Engineer: The starting design is a 75-residue minibinder against a DUF3870 domain-containing protein from Sporomusaceae.

Target: MDRTFQEHMVLFSGYAKLPIGITANEIYKVVGIVVLVNVNTGEIVEADCTLATKLARRHIADALTGYNLNQGMEDLVHLIDRIYQGGAKKSLITTIRIIYDKYRNYREENHMHSSG

Starting design: SKNELKIKVEFAFPRMLRAYVKKFQGGVVDEDGVLILSPGQEKKMKKYLKEFAKENGLSKEQVKLMKKLIEKLFQ

Predicted starting complex, target first:
Amino acid sequence: MDRTFQEHMVLFSGYAKLPIGITANEIYKVVGIVVLVNVNTGEIVEADCTLATKLARRHIADALTGYNLNQGMEDLVHLIDRIYQGGAKKSLITTIRIIYDKYRNYREENHMHSSG
Amino acid sequence: SKNELKIKVEFAFPRMLRAYVKKFQGGVVDEDGVLILSPGQEKKMKKYLKEFAKENGLSKEQVKLMKKLIEKLFQ
Repeated sequence: MDRTFQEHMVLFSGYAKLPIGITANEIYKVVGIVVLVNVNTGEIVEADCTLATKLARRHIADALTGYNLNQGMEDLVHLIDRIYQGGAKKSLITTIRIIYDKYRNYREENHMHSSG
Repeated sequence: SKNELKIKVEFAFPRMLRAYVKKFQGGVVDEDGVLILSPGQEKKMKKYLKEFAKENGLSKEQVKLMKKLIEKLFQ
């Protein structure tokens, strides 16, 4: 029972690196997101990201928390596009796509059914 | 458990990255709060991880996991 409860909470993370240099010693802008997902329901129950400002971190985490990945990612992308107008928007969306793809792969490898 | 260990490490990783930038870059990020890193910082970040681990109570197993996250970031 306790093990079953723990096993349905799975962490997914994604990191996007944007090179801003031209040479082999490139400098990267880095955006990362981590989410804890109840894989039985598809719900994101907790999230964090690498943005340095507390307000931006909380805003993004609040938008992610409660979202159900079984709905697909289009509604989440539209939400981020609407509520975040900073320069990291594209990077955040790229990172969300990485996480969504990992979640889909997890479901396929584990033959999990959708609750929707 | 192993799952709880991984969850703690993965959630600490964004915090470790921000702490590294604060300590070694004076907190300098881009205008949107996005972290800026370079490939040459991998070794320095691994050395910093020892200090971060002590300050945050990470076990040897957790340090090994976070070291792999650092390596993956710089791939």

How does it sit?

Analyst: Every structure and outcome here is computed, not measured. The binder's first helix lies across the target's strands, meeting Leu11, Tyr15, Val34 and Leu36. A short binder strand pairs with target Tyr28 and Val30, and the binder's tail reaches target Lys17.

Engineer: Binder Ser38, in a loop, grazes target Glu26. Does Ser38 to Lys give stronger predicted binding?

Analyst: No, it matches the start. Lysine rests against target Ile27 but forms no salt bridge with Glu26, so its charge probably adds little.

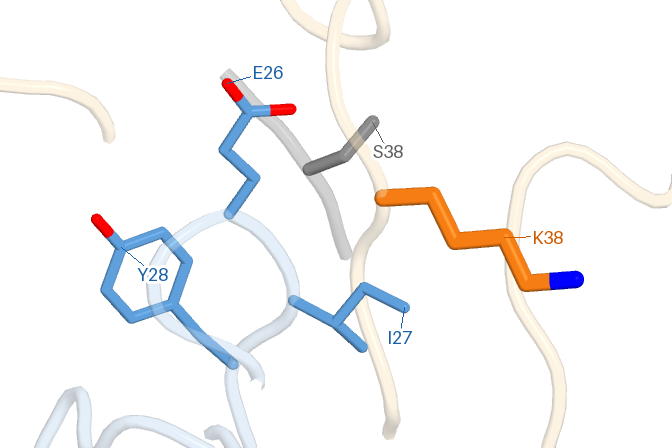
Ser38 to Lys near target Glu26, Ile27 and Tyr28, with the old side chain gray, the new one orange and target residues blue. The close-ups each come from a single predicted structure, whose polar contacts are dashed; some don't hold up in repeat predictions, and the text doesn't count them.

Engineer: Binder Phe74, in the third helix, brushes target Lys17. What should Phe74 to Met do to engagement?

Analyst: Probably nothing. Methionine is just as marginal there, and binder Val29 slips off target Ala52. The ring seems dispensable, and Phe74 stays.

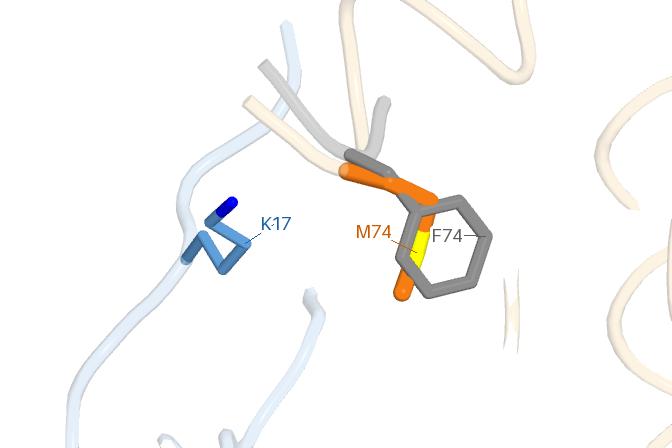
Phe74 to Met beside target Lys17.

Engineer: In the first helix, binder Phe11 covers target Leu11, Val34, Leu36 and Glu46 through Asp48. Is Phe11 to Val harmful or helpful?

Analyst: Roughly neutral in the prediction. Valine only skims target Leu11, and binder Asn3 and Ile7 lose contacts too, while binder Val34 gains target Ala88. The contacts don't explain why so much loss is tolerated. Phe11 stays.

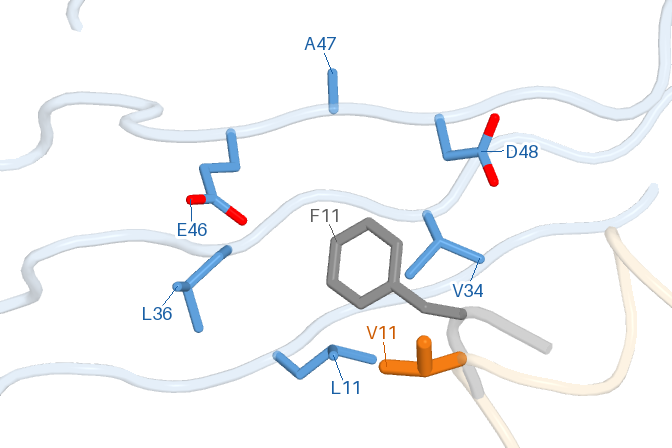
Phe11 to Val among target Leu11, Val34, Leu36 and Asp48.

Engineer: Binder Gly40, in the second helix, has no lasting target contact. Does Gly40 to Glu strengthen binding?

Analyst: No, the prediction is far worse, with no dependable placement on the target. Glycine may allow a backbone shape or tight fit that the binder needs just after Pro39.

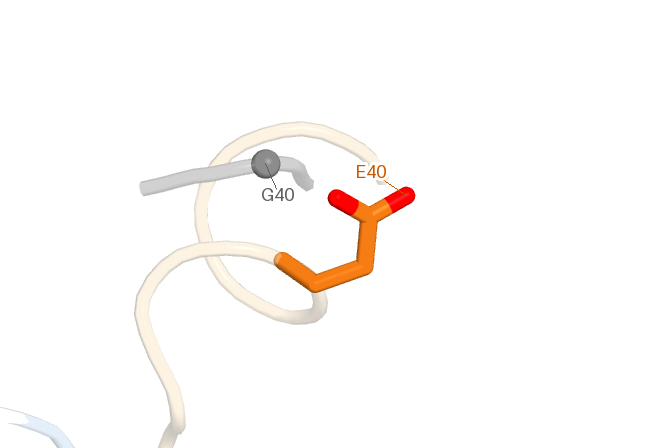
Gly40 to Glu, with no target residue near enough to draw.

Engineer: Binder Phe13, in the first helix, leans on target Tyr15. Predict the consequence of Phe13 to His.

Analyst: Probably much weaker engagement. The complex no longer settles into a reliable arrangement. Histidine is aromatic but smaller and more polar, which suggests this spot needs a hydrophobic surface.

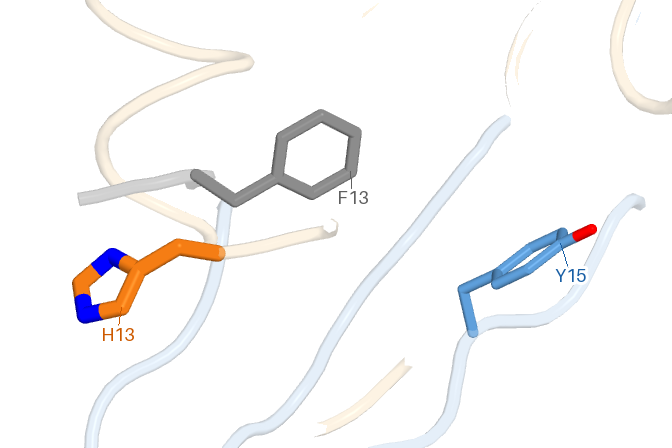
Phe13 to His beside target Tyr15.

Engineer: Binder Glu10, on the same helix, touches target Leu11 and hydrogen-bonds to target Ser13. Does Glu10 to Gly help or harm?

Analyst: It is predicted to help, and this variant becomes the parent sequence. Glycine lies lightly against target Leu11 and Val34. Binder Ile7 leaves target Leu11, while binder Val34 reaches target Ala88. Removing a charged side chain from a tight, largely hydrophobic spot may be worth more than the hydrogen bond.

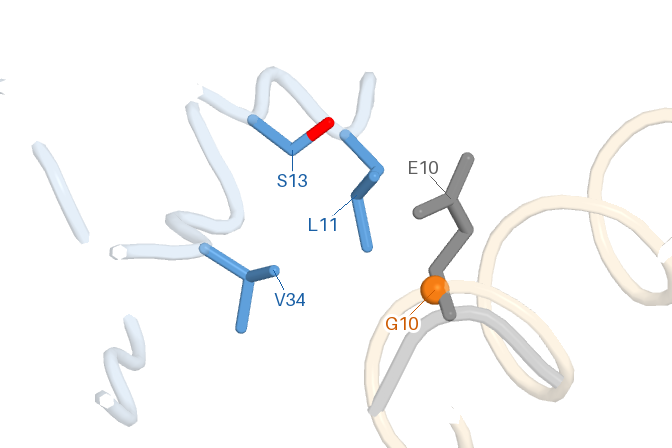
Glu10 to Gly near target Leu11, Ser13 and Val34.

Engineer: With that glycine just skimming target Leu11 and Val34, does Gly10 to Trp bind more strongly than the parent sequence?

Analyst: No, predicted binding weakens greatly. Tryptophan presses on target Leu11 and Ser13, and binder Ile7 regains target Leu11, but more contact need not mean a better fit. Glycine outperforms both glutamate and tryptophan, so room is probably scarce.

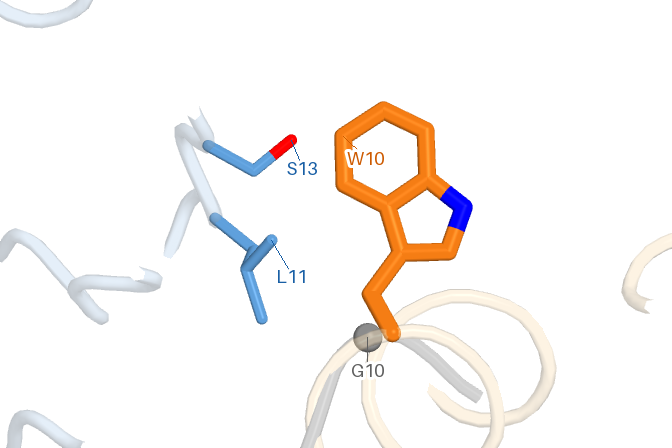
Gly10 to Trp against target Leu11 and Ser13.

Engineer: Binder Asn3, early in the first helix, hydrogen-bonds to the backbone of target Gln6 and Met9. What is expected from Asn3 to Thr?

Analyst: Probably weaker engagement. Threonine makes only glancing contact with both. Asparagine's amide can donate and accept hydrogen bonds, and the shorter threonine likely cannot reach the same backbone groups.

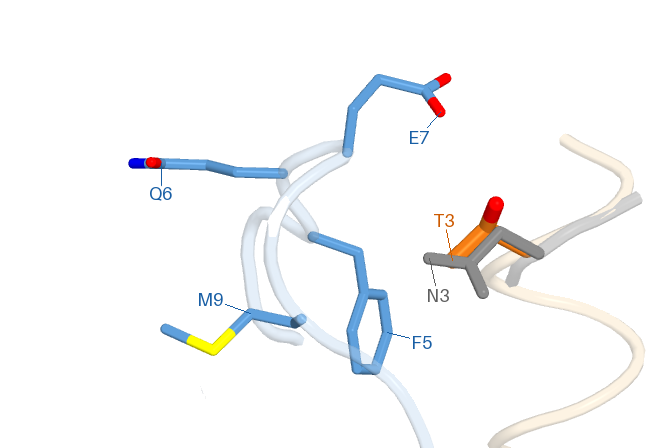
Asn3 to Thr near target Gln6 and Met9.

Engineer: One turn along, binder Ile7 rests on target Met9 and Leu36. Is Ile7 to Arg harmful or helpful?

Analyst: Neither, as modelled. Arginine keeps the contact with target Leu36 and hydrogen-bonds to the backbone of target Gln6 and Met9. Those bonds may just offset the cost of placing a charge there. Ile7 stays.

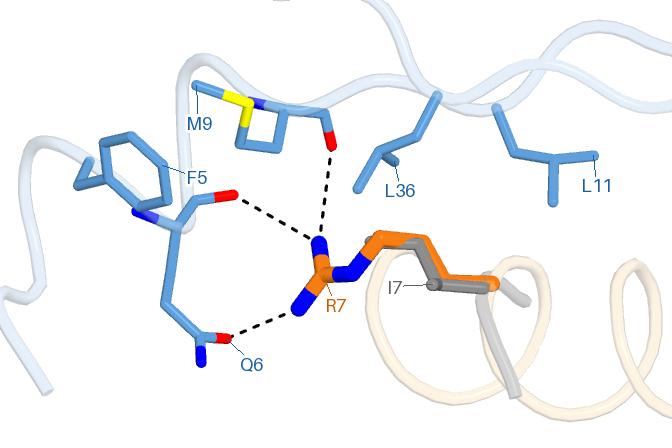
Ile7 to Arg near target Gln6, Met9 and Leu36.

Engineer: Binder Phe13 still meets target Tyr15. Does Phe13 to His strengthen binding now that the parent sequence carries Gly10?

Analyst: No, the prediction is again far worse, and the binder's placement is uncertain. The same result in both backgrounds supports a need for a hydrophobic side chain.

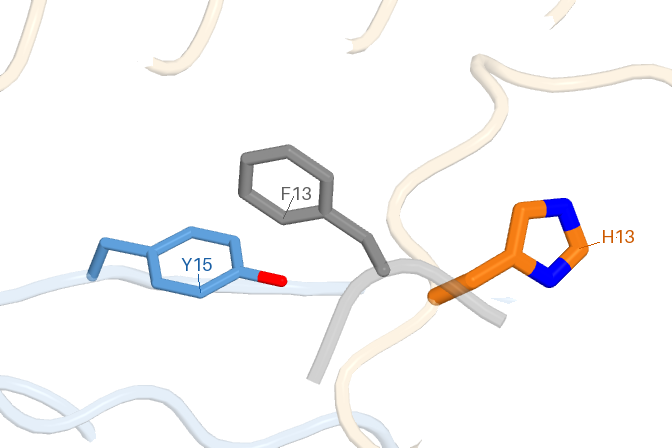
Phe13 to His beside target Tyr15, in the Gly10 background.

Engineer: Binder Val21, late in the first helix, makes no consistent target contact. Predict the effect of Val21 to Met.

Analyst: Probably stronger engagement, and the mutation is carried forward. Methionine reaches target Ala52, while binder Leu17 and Arg18 gain contacts along the target's Thr50 to Ala52 loop. The longer, flexible side chain seems to close a gap, outweighing losses that include binder Asp30's salt bridge to target Lys29.

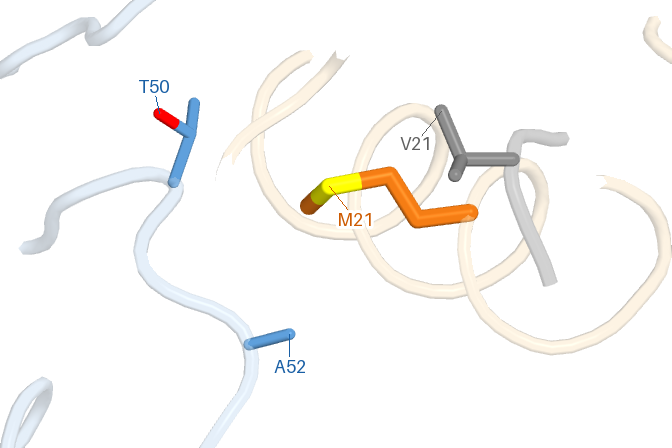
Val21 to Met near target Thr50 and Ala52.

Engineer: Binder Lys8 sits in the first helix without a regular target partner. Is Lys8 to Pro helpful or harmful?

Analyst: Very harmful, by prediction. Proline finds no partner either, binder Asn3 loses its hydrogen bonds, and binder Ile7 leaves target Leu36. Proline lacks the backbone NH a helix relies on, so it probably distorts this end.

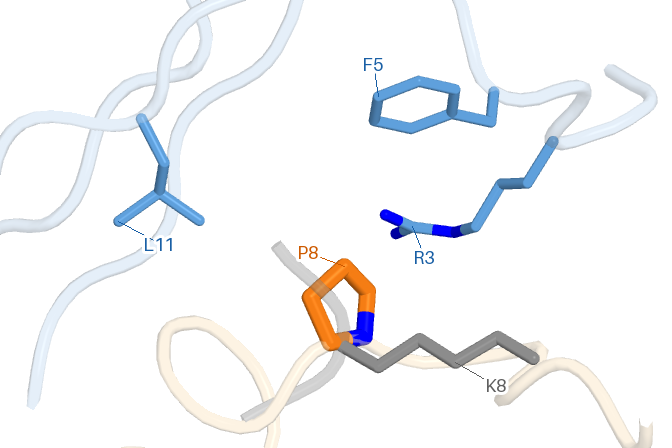
Lys8 to Pro near target Arg3, Phe5 and Leu11.

Engineer: In a binder loop, Glu31 brushes target Thr53, Gly86 and Gly87. Does Glu31 to Asp bring stronger binding?

Analyst: No, computed binding matches the parent sequence, which stays. Aspartate keeps the charge and the same faint contacts, so length seems unimportant here.

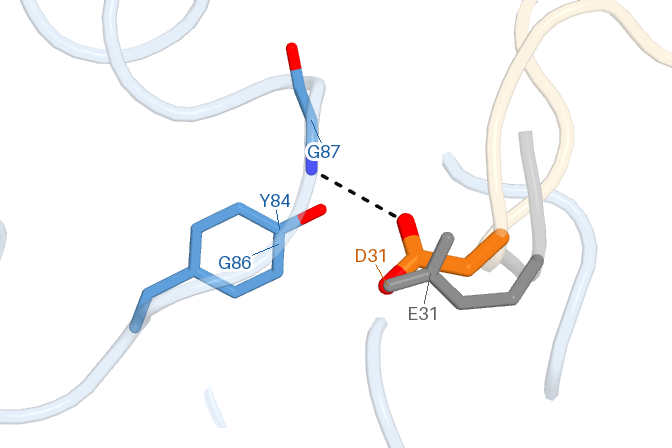
Glu31 to Asp near target Tyr84, Gly86 and Gly87.

Engineer: On the binder's strand, Leu37 shares a backbone hydrogen bond with target Tyr28 and touches target Val30. What follows from Leu37 to Lys?

Analyst: Probably no change in engagement. The backbone bond survives, and lysine's hydrocarbon stem lies along target Tyr28 and Val30, though its charge nears target Lys17. Contacts elsewhere shift both ways. Strand pairing likely matters more than this side chain, and Leu37 stays.

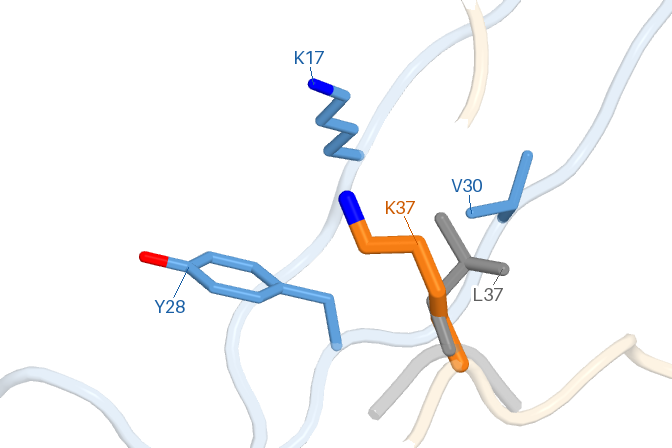
Leu37 to Lys near target Lys17, Tyr28 and Val30.

Engineer: The binder's C-terminal Gln75 hydrogen-bonds through its backbone to target Lys17. Is Gln75 to Met harmful or helpful?

Analyst: Neither, in the prediction, so it isn't kept. Methionine makes the same bond, presumably because the side chain plays no part in it.

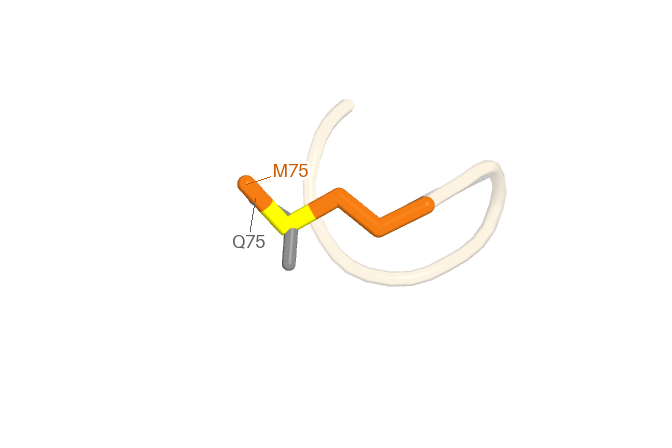
Gln75 to Met, with no target residue close enough to show.

Engineer: Binder Asp32, in the loop before the strand, has backbone hydrogen bonds with target Ala52 and Thr53. It also touches target Ala56 and hydrogen-bonds to target Tyr84. Does Asp32 to Val strengthen binding?

Analyst: No, modelled binding is much weaker. Valine merely rests on target Gly87, and binder Asn3, Phe11 and Arg18 also lose contacts. Valine cannot replace aspartate's polar bonding, and its branched shape may suit the turn poorly.

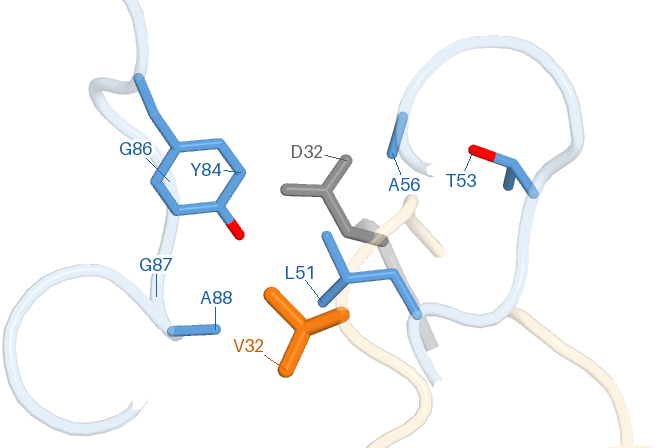
Asp32 to Val near target Thr53, Ala56, Tyr84 and Gly87.

Engineer: Binder Pro14, midway along the first helix, touches target Val34. Predict the consequence of Pro14 to Val.

Analyst: Probably stronger engagement, and this variant becomes the parent sequence. Valine keeps target Val34 and adds Asp48, Cys49 and Thr50. Binder Asp30 regains its salt bridge to target Lys29, though binder Leu17 and Arg18 shed some contacts. The gain may come from a fuller fit, a restored helical backbone NH, or both.

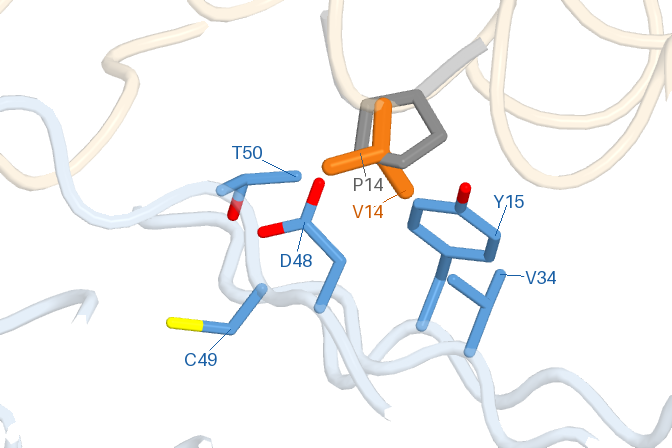
Pro14 to Val against target Val34, Asp48, Cys49 and Thr50.

Engineer: Binder Val29, in a loop, only grazes target Ala52. Is Val29 to Ala harmful or helpful?

Analyst: Roughly neutral, as predicted, so Val29 stays. Alanine loses that touch, while binder Arg18 picks up target Leu51 and Ala52. The valine probably contributes little directly.

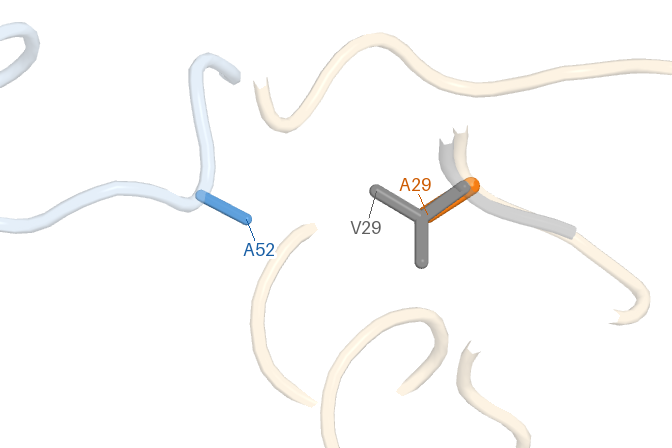
Val29 to Ala near target Ala52.

Engineer: Which design is best overall?

Analyst: The one combining Glu10 to Gly, Val21 to Met and Pro14 to Val. Its predicted binding is far better than the start's, with a confidently modelled interface.

Final design: SKNELKIKVGFAFVRMLRAYMKKFQGGVVDEDGVLILSPGQEKKMKKYLKEFAKENGLSKEQVKLMKKLIEKLFQ

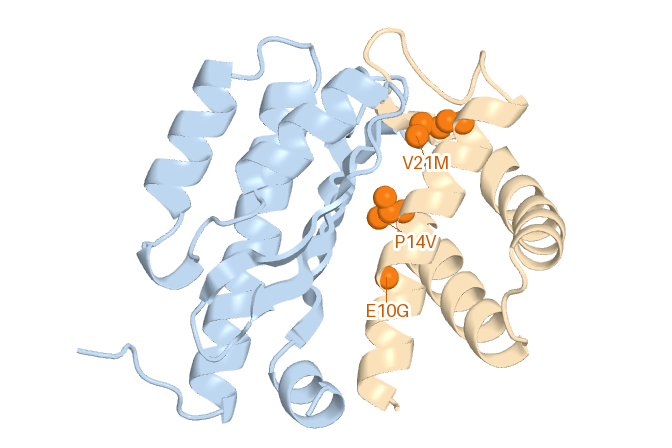
The final complex, with the target pale blue, the binder pale orange and side chains that differ from the start as orange spheres.

Engineer: What does this target want from a binder?

Analyst: The predictions favor an unbroken first helix fitting closely against the target's strands. That means glycine at binder position 10, valine at 14 against target Val34 and Thr50, and a longer hydrophobic residue at 21 to reach target Ala52. They also favor binder Phe13 against target Tyr15, Asn3 for bonding to the target's backbone, Asp32 in the loop and Gly40 after the strand.

That strand's backbone pairs with target Tyr28 and Val30. Binder positions 7, 29, 31, 37, 38, 74 and 75 tolerate the mutations tried, as does 11 despite its broad contact. The changes to avoid are bulk at 10, proline in the first helix, histidine at 13, glutamate at 40, and giving up the hydrogen-bonding side chains of Asn3 or Asp32.